The target is an HxlR-family transcriptional regulator from Pseudomonadota.

Target sequence: MRDLTVEPRVYGNDCDGCEGPETTDILRFQRTIRAITGKWKIEIVCTLIQGPTRFGALRRTLPGVTKHMLTEQLRDLEANGIVIRKAYPELPQRVEYELSQAGIDLLPTFRAMLEWSRKYDGLLVAR

Starting nanobody, numbered sequentially along the chain: QVQLVESVGGLVQPGDSLRLSCAASGPLLRFYVIAWFRQVPGKEREFVSHIGWKKSAKYADSVEGRFTISRDSAKRTVYLQMNTLAPEDTAAYYCAATFPLTLNYDNPDYYDSWGQGTLVTVSS

Co-folded model of the target and the binder:
Amino acid sequence: MRDLTVEPRVYGNDCDGCEGPETTDILRFQRTIRAITGKWKIEIVCTLIQGPTRFGALRRTLPGVTKHMLTEQLRDLEANGIVIRKAYPELPQRVEYELSQAGIDLLPTFRAMLEWSRKYDGLLVAR
Amino acid sequence: QVQLVESVGGLVQPGDSLRLSCAASGPLLRFYVIAWFRQVPGKEREFVSHIGWKKSAKYADSVEGRFTISRDSAKRTVYLQMNTLAPEDTAAYYCAATFPLTLNYDNPDYYDSWGQGTLVTVSS
Repeated sequence: MRDLTVEPRVYGNDCDGCEGPETTDILRFQRTIRAITGKWKIEIVCTLIQGPTRFGALRRTLPGVTKHMLTEQLRDLEANGIVIRKAYPELPQRVEYELSQAGIDLLPTFRAMLEWSRKYDGLLVAR
Repeated sequence: QVQLVESVGGLVQPGDSLRLSCAASGPLLRFYVIAWFRQVPGKEREFVSHIGWKKSAKYADSVEGRFTISRDSAKRTVYLQMNTLAPEDTAAYYCAATFPLTLNYDNPDYYDSWGQGTLVTVSS
């Protein structure tokens, strides 16, 4: 186990009883980055921008995605509040995915990241 | 990295029809929204129509009912069918593409790739 308790503390905001709290802006950034990082997540968001979409249709827009991988990525996005899963009482049951308001509100942030990446093209290593 | 090439436009008479095509190439094209804009010299580019991968289309008020946008994914081509052309439709027509990280597809500032443009002239 590697505990990073010896990391240098960030100073400059001194408030009563808030030394290194779990809710620092650094932690918020880290949580946000983890929520949107991962294979297929941007592609799923790009597909859902254009409206509610069934699982099968999502697979068709994502060549190479397995059923297992798509299920996992949708579950993560739903757990983080970016995607909403809706099940309709039909036979057979119809399930659709759509962006939540939180997901829609991320679009300007994603655009800014893309613009930054284009400006500094050649600095980042594709992974 | 998306490249767009418009078909040749033309000179037509009022009331005529003309179909423009936009051949697109590049990775992940199916995610892109493709749009047509037009520009009269001395004026800003004006939104004409756009279409996404779900083939949902939107039109500027000035062309709705006369123009139809369509998308053929197999041919990687977007078409603009222009019916009932009038002299006010005379312009350079541009095909454009954007990665869909916006809800505002009628603003040319959000488009990342542009064709060279093609002139459509409707005689008066």

Every structure and every change in binding described here is computed by a model; none has been measured in an experiment.

## Round 1: W53Y, P100Y and L101Y

The first round places three tyrosines in the starting nanobody: W53Y in CDR2, and P100Y and L101Y side by side in CDR3. Together they are predicted to impair binding, so the starting design remains the running best. In that design, W53 lies against T47, Q50 and T61 of the target and its backbone hydrogen-bonds to Q50. P100 touches C46, while L101 nestles among F110, R111 and L114. The model cannot place any of the three tyrosines reliably, so their new contacts are unknown. One plausible reason for the loss is that tyrosine is bulkier and more polar than the proline and leucine it replaces in CDR3, but the round does not show which mutation does the harm.

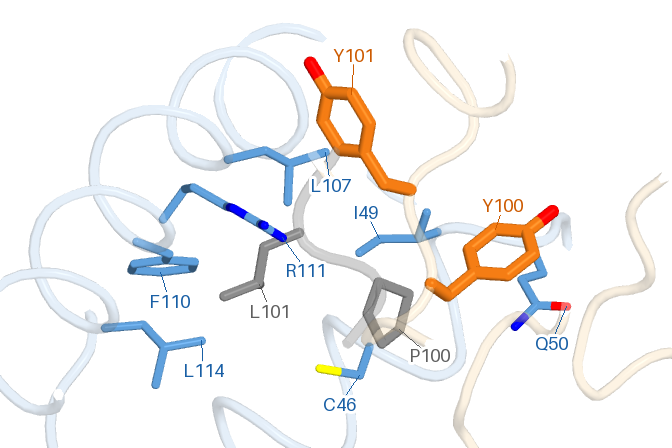
P100Y and L101Y laid onto the earlier design's pose, near C46, F110, R111 and L114 of the target; the old side chains are gray, the new ones orange and the target's residues blue. Throughout, dashed lines are the polar contacts of just the one model drawn; the text goes by what most predictions agree on, which may be fewer bonds.

## Round 2: G52N, K54N and F99L

This round also starts from the original nanobody, with G52N and K54N in CDR2 and F99L in CDR3. By the model, the triple mutant is less likely to bind than the running best, and it is set aside. Before the change, G52 makes only slight contact with Q50. K54 lies along Q50, and its side chain hydrogen-bonds to T53 and to the backbone of P52. F99 sits against C46 and L114 while its own backbone hydrogen-bonds to R111. None of the replacements has a dependable predicted position. Leucine is smaller than phenylalanine and has no aromatic ring, which may weaken the contact with C46 and L114, though the two asparagines could equally be responsible.

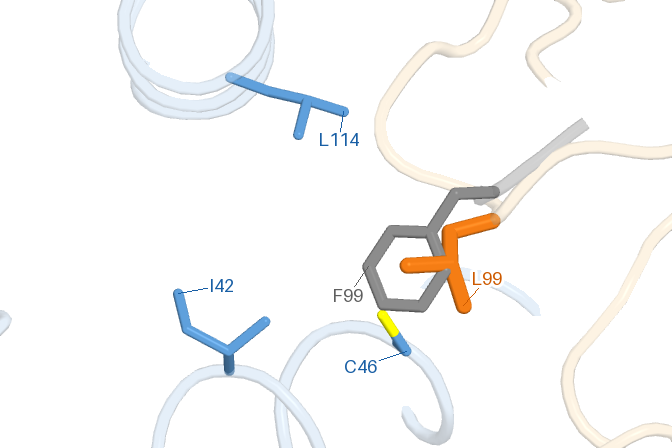
F99L beside I42, C46 and L114 of the target.

## Round 3: R30W and F99K

Here R30W in CDR1 is paired with F99K in CDR3. The pair is predicted to bind worse than the running best, which is still the starting design. R30 originally rests on T61 and P63, and its side chain hydrogen-bonds to the backbone of T61. F99 occupies the C46 and L114 site described above. Neither new side chain can be located with confidence. The likelier difficulty is at position 99, where lysine brings a positive charge to a spot that phenylalanine fills with an apolar ring, close to the target's own R111. That remains an inference, because R30W changes at the same time.

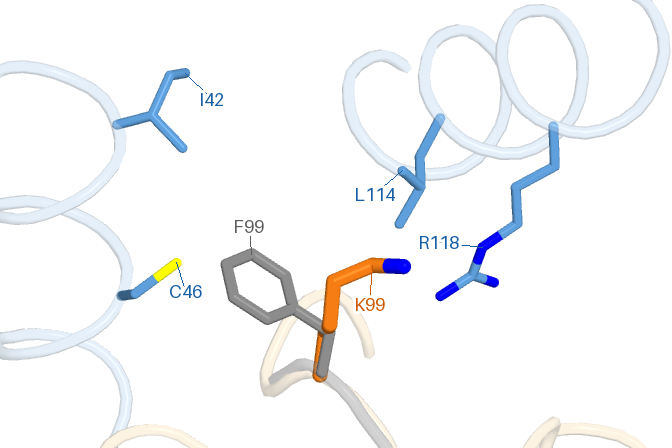
F99K laid onto the earlier design's pose, near I42, C46, L114 and R118 of the target.

## Round 4: V33T

V33T is a single mutation near the end of CDR1. It is predicted to be neutral, and the running best is kept as it was. V33 makes only a marginal contact with Q50, and T33 does the same. The one recorded difference lies elsewhere: the backbone of K54 now hydrogen-bonds to Q50. Valine and threonine are similar in size, so a small effect at the edge of the interface is unsurprising, and the extra hydrogen bond brings no visible predicted gain.

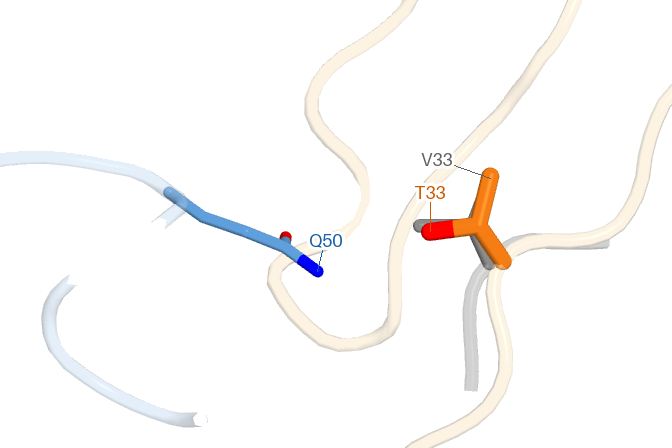
V33T next to Q50 of the target.

## Round 5: L101P

L101P tests a single position in CDR3, again in the starting design. The model predicts that it destabilizes the complex, and the mutation is not carried forward. L101 is in contact with F110, R111 and L114, which lie on a helix of the target. The proline has no trustworthy modelled placement, so what it touches instead cannot be said. Because nothing else changes, the predicted loss belongs to this substitution. Proline is more compact and more rigid than leucine, and probably fills the same space less well.

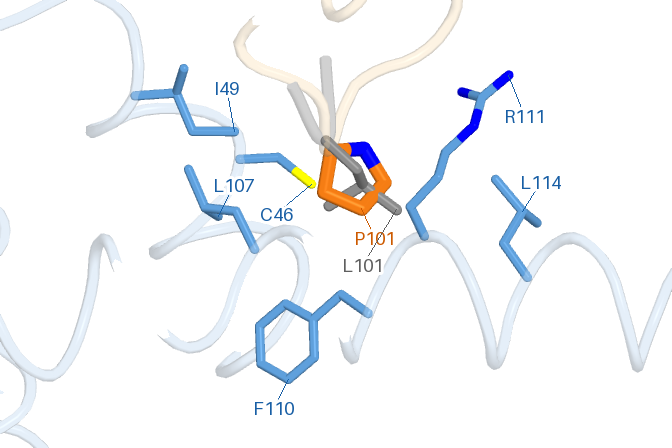
L101P near F110, R111 and L114 of the target, with C46, I49 and L107 also drawn.

## Round 6: G52N, F99M and Y110Q

G52N returns in this round, now alongside F99M and Y110Q in CDR3. The combination is predicted to be deleterious, and the running best does not change. Y110 begins with its ring against R111 and its backbone hydrogen-bonded to the same residue; F99 and G52 have the contacts already described. All three replacements are left without a clear position in the model. Both mutated CDR3 residues lose an aromatic ring, which may cost contact with the target, but the separate contributions cannot be told apart.

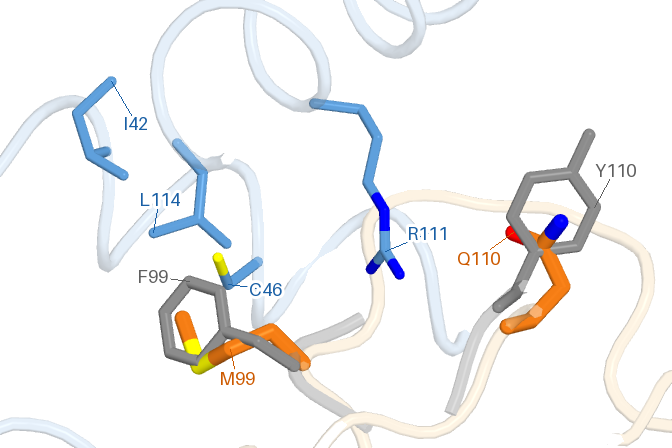
F99M and Y110Q near I42, C46, R111 and L114 of the target.

## Round 7: R30H and L101A

R30H in CDR1 is now combined with L101A in CDR3. The double mutant is less likely to bind than the running best, according to the model, and neither mutation is kept. R30 gives up its place by T61 and P63, and L101 its place by F110, R111 and L114; the model is unsure where either new side chain goes. Alanine is much smaller than leucine and can cover less of that apolar surface, which may account for the result. Whether the histidine helps or hurts cannot be read from this pair.

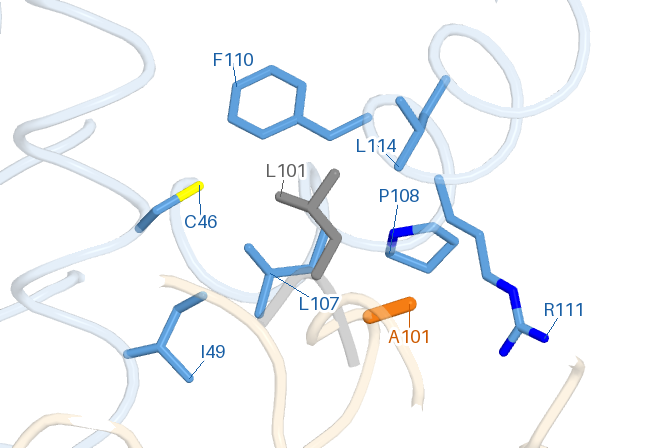
L101A near F110, R111 and L114 of the target, with C46, I49, L107 and P108 also drawn.

## Round 8: R30H and P100V

R30H appears once more, this time with P100V in CDR3 and with L101 intact. This pair is predicted to improve binding by a large margin, and it becomes the running best. H30 keeps the side-chain hydrogen bond to the backbone of T61 and still rests on T61, while its backbone gains a hydrogen bond to Q50. V100 touches Q50 as well as C46, and the neighboring L101 now reaches C46 and I49. There are losses too: F31 leaves L62, W53 leaves T47, and T98 no longer hydrogen-bonds to R111. Valine's small apolar side chain plausibly suits the surface around C46, but the gain belongs to the pair, not to either mutation alone.

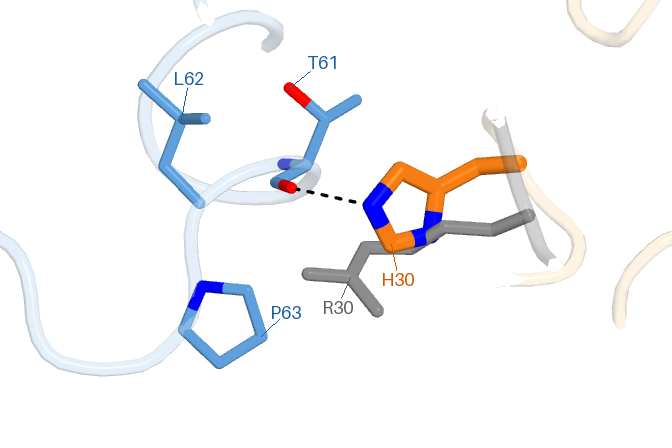
R30H near T61, L62 and P63 of the target.

## Round 9: T102L

T102L is made in the new running best, with H30 and V100 in place. The single mutation is predicted to bind better, and L102 is carried forward. T102 had offered R111 a hydrogen bond through its backbone. L102 gives that up and lies instead against L114 and R118, while the adjacent L103 adds a contact with P108 and L101 loses the one with I49. Leucine is larger and less polar than threonine, so the likely benefit is greater apolar contact with L114.

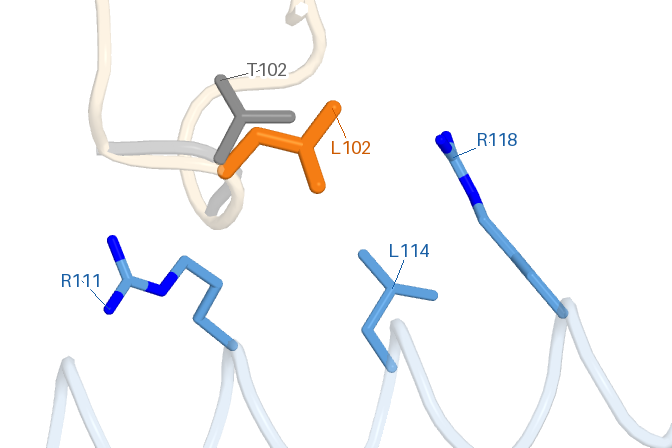
T102L near R111, L114 and R118 of the target.

## Round 10: F31N, L101Y and L103I

Three positions change at once: F31N in CDR1, and L101Y and L103I in CDR3. The model expects binding to be far worse, and the running best from the previous round stands. In that design F31 covers E43, C46 and T47, L101 meets C46 and F110, and L103 touches L107, P108 and R111. No replacement settles into a reliable position. Asparagine is small and polar where phenylalanine offered a broad ring, a likely handicap, although the other two mutations may share the blame.

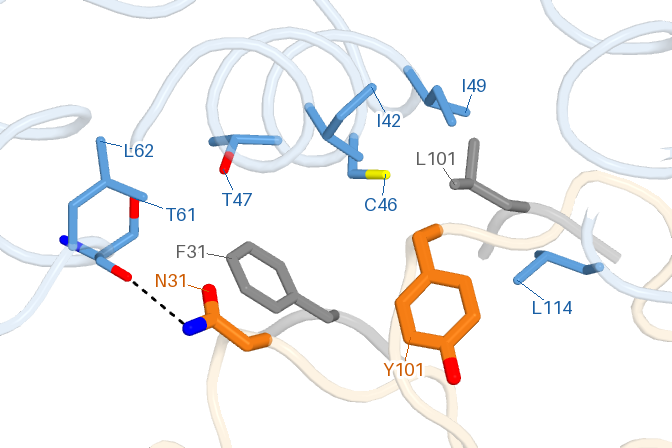
F31N and L101Y near C46, T47, L62 and L114 of the target, among other residues.

## Round 11: L28F, F31L and W53P

This round mutates CDR1 twice, with L28F and F31L, and CDR2 once, with W53P. The triple mutant is predicted to destabilize the complex severely, and the running best is retained. F28 has only a faint contact with P63, where L28 had a fuller one. L31 keeps C46 and T47 but loses E43. P53 rests on Q50, yet the backbone hydrogen bond to Q50 and the contact with T61 are gone. H30 also loses its backbone hydrogen bond to Q50, and L103 leaves L107. New contacts from K54 to T53 and from L101 to I49 and L107 evidently do not compensate. Replacing two aromatic side chains with smaller ones may underlie the drop, but the round cannot divide it among the mutations.

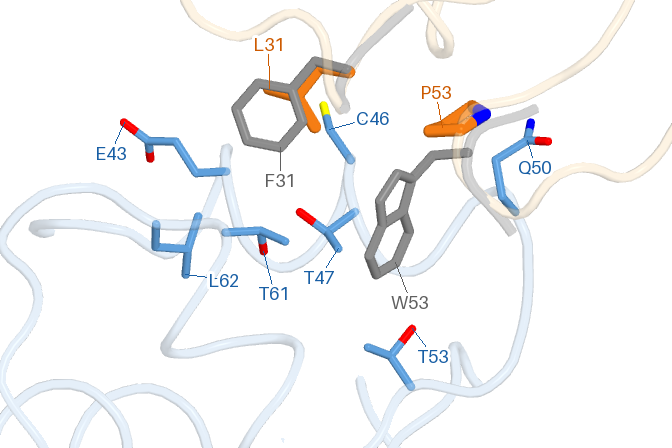
F31L and W53P near E43, C46, T47, Q50 and T61 of the target, among other residues.

## Round 12: S56F, A57T and T98I

S56F and A57T fall in CDR2 and T98I in CDR3, all at positions without a lasting contact with the target in the running best. Together they are predicted to be beneficial, and all three are carried forward. F56 now lies against Q50, a contact that S56 did not make; T57 and I98 still touch nothing consistently. The larger aromatic side chain at position 56 is the most visible candidate for the gain, but no variant tests it alone.

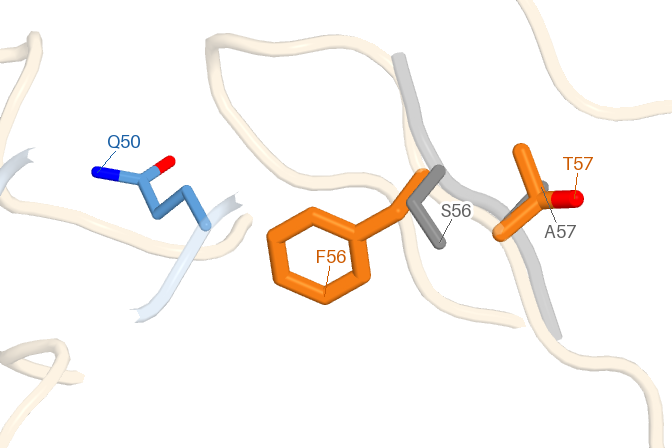
S56F and A57T near Q50 of the target.

## Round 13: K54A

K54A trims a single CDR2 side chain in the updated running best. The change is predicted to be neutral, so K54 stays. The lysine rests on Q50 and hydrogen-bonds to the backbone of P52. Alanine is too short to keep that hydrogen bond but still touches Q50. The model therefore appears to place little value on the lost bond, at least in this background.

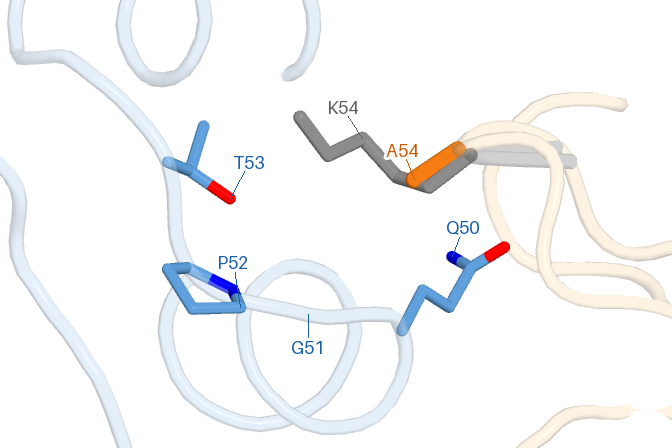
K54A near Q50, G51, P52 and T53 of the target.

## Round 14: F31L and N104G

F31L comes back, joined by N104G in CDR3. The pair is predicted to bind worse than the running best and is not adopted. L31 contacts C46 and T47, whereas F31 contacts E43 and C46. The slight touch of N104 on R111 disappears with glycine. Other contacts shift as well: H30 gains a hydrogen bond and a contact with T47, and W53 regains T61, but F56 leaves Q50, L101 leaves C46 and L103 leaves L107. Losing apolar contacts in CDR3 may outweigh the gains, though this pair does not show which mutation is at fault.

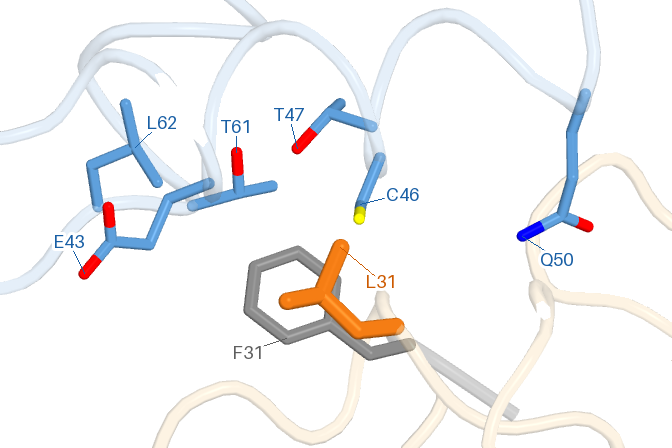
F31L near E43, C46, T47, Q50, T61 and L62 of the target, in the variant that also carries N104G.

## Round 15: F31L

F31L is now made alone in the same running best. By itself it is predicted to impair binding, and F31 is retained. As before, the leucine exchanges E43 for T47 while holding on to C46. Since one contact replaces another, the contact list explains little; the smaller, non-aromatic side chain may simply cover this surface less fully. The result also shows that F31L is enough for a predicted loss without N104G.

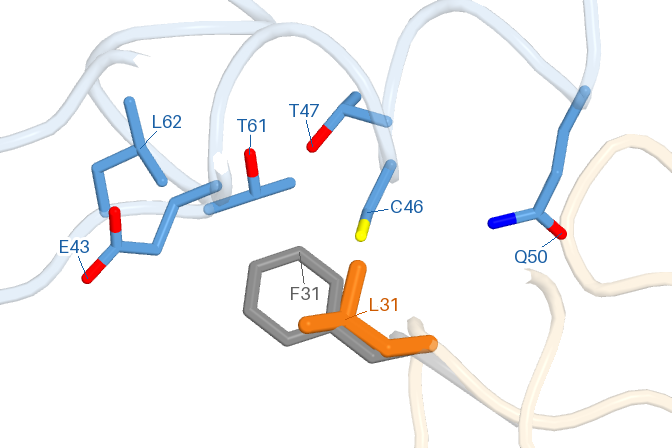
F31L as a single mutation, near E43, C46, T47, Q50, T61 and L62 of the target.

## What this target wants from a binder

The overall best is the design from round 12, which carries R30H, S56F, A57T, T98I, P100V and T102L. It is predicted to bind far better than the starting nanobody.

Final nanobody sequence: QVQLVESVGGLVQPGDSLRLSCAASGPLLHFYVIAWFRQVPGKEREFVSHIGWKKFTKYADSVEGRFTISRDSAKRTVYLQMNTLAPEDTAAYYCAAIFVLLLNYDNPDYYDSWGQGTLVTVSS

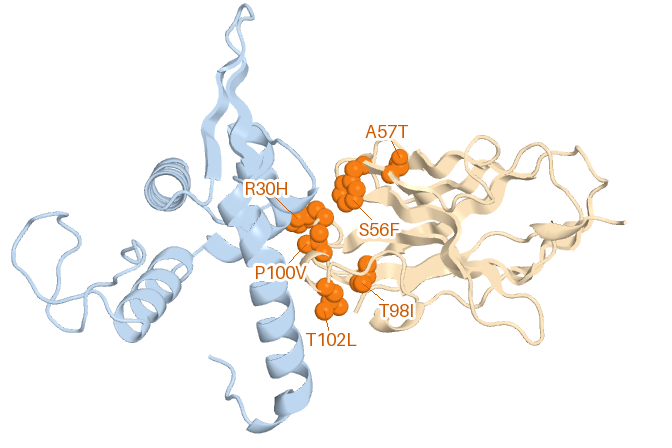
The whole final complex, with the target in pale blue, the binder in pale orange and the side chains that differ from the start shown as orange spheres.

The predictions favor a mostly apolar CDR3 against the target's helices. L101 is the firmest case: proline alone impairs predicted binding, and tyrosine and alanine appear only in combinations that fare worse. Leucine at 102 is favored by a single-mutation test. Valine at 100 belongs to a strongly improved pair, while tyrosine there belongs to a losing triple. An aromatic residue at 99 looks worth keeping, since leucine, methionine and lysine all occur in weaker designs, though never alone.

In CDR1, the predictions favor phenylalanine at 31 over leucine. Histidine at 30 can serve T61 and Q50, but its value is known only alongside other mutations. In CDR2, W53 is best left alone, with the caution that its replacements were always tested in company. Phenylalanine at 56 is promising but not isolated, and K54 seems to tolerate trimming. D112, never mutated, forms a salt bridge with R118, so an acidic residue is a sensible choice opposite the target's arginines. What the predictions advise against is shrinking or stiffening L101, putting a charge at 99, and giving up the ring at 31.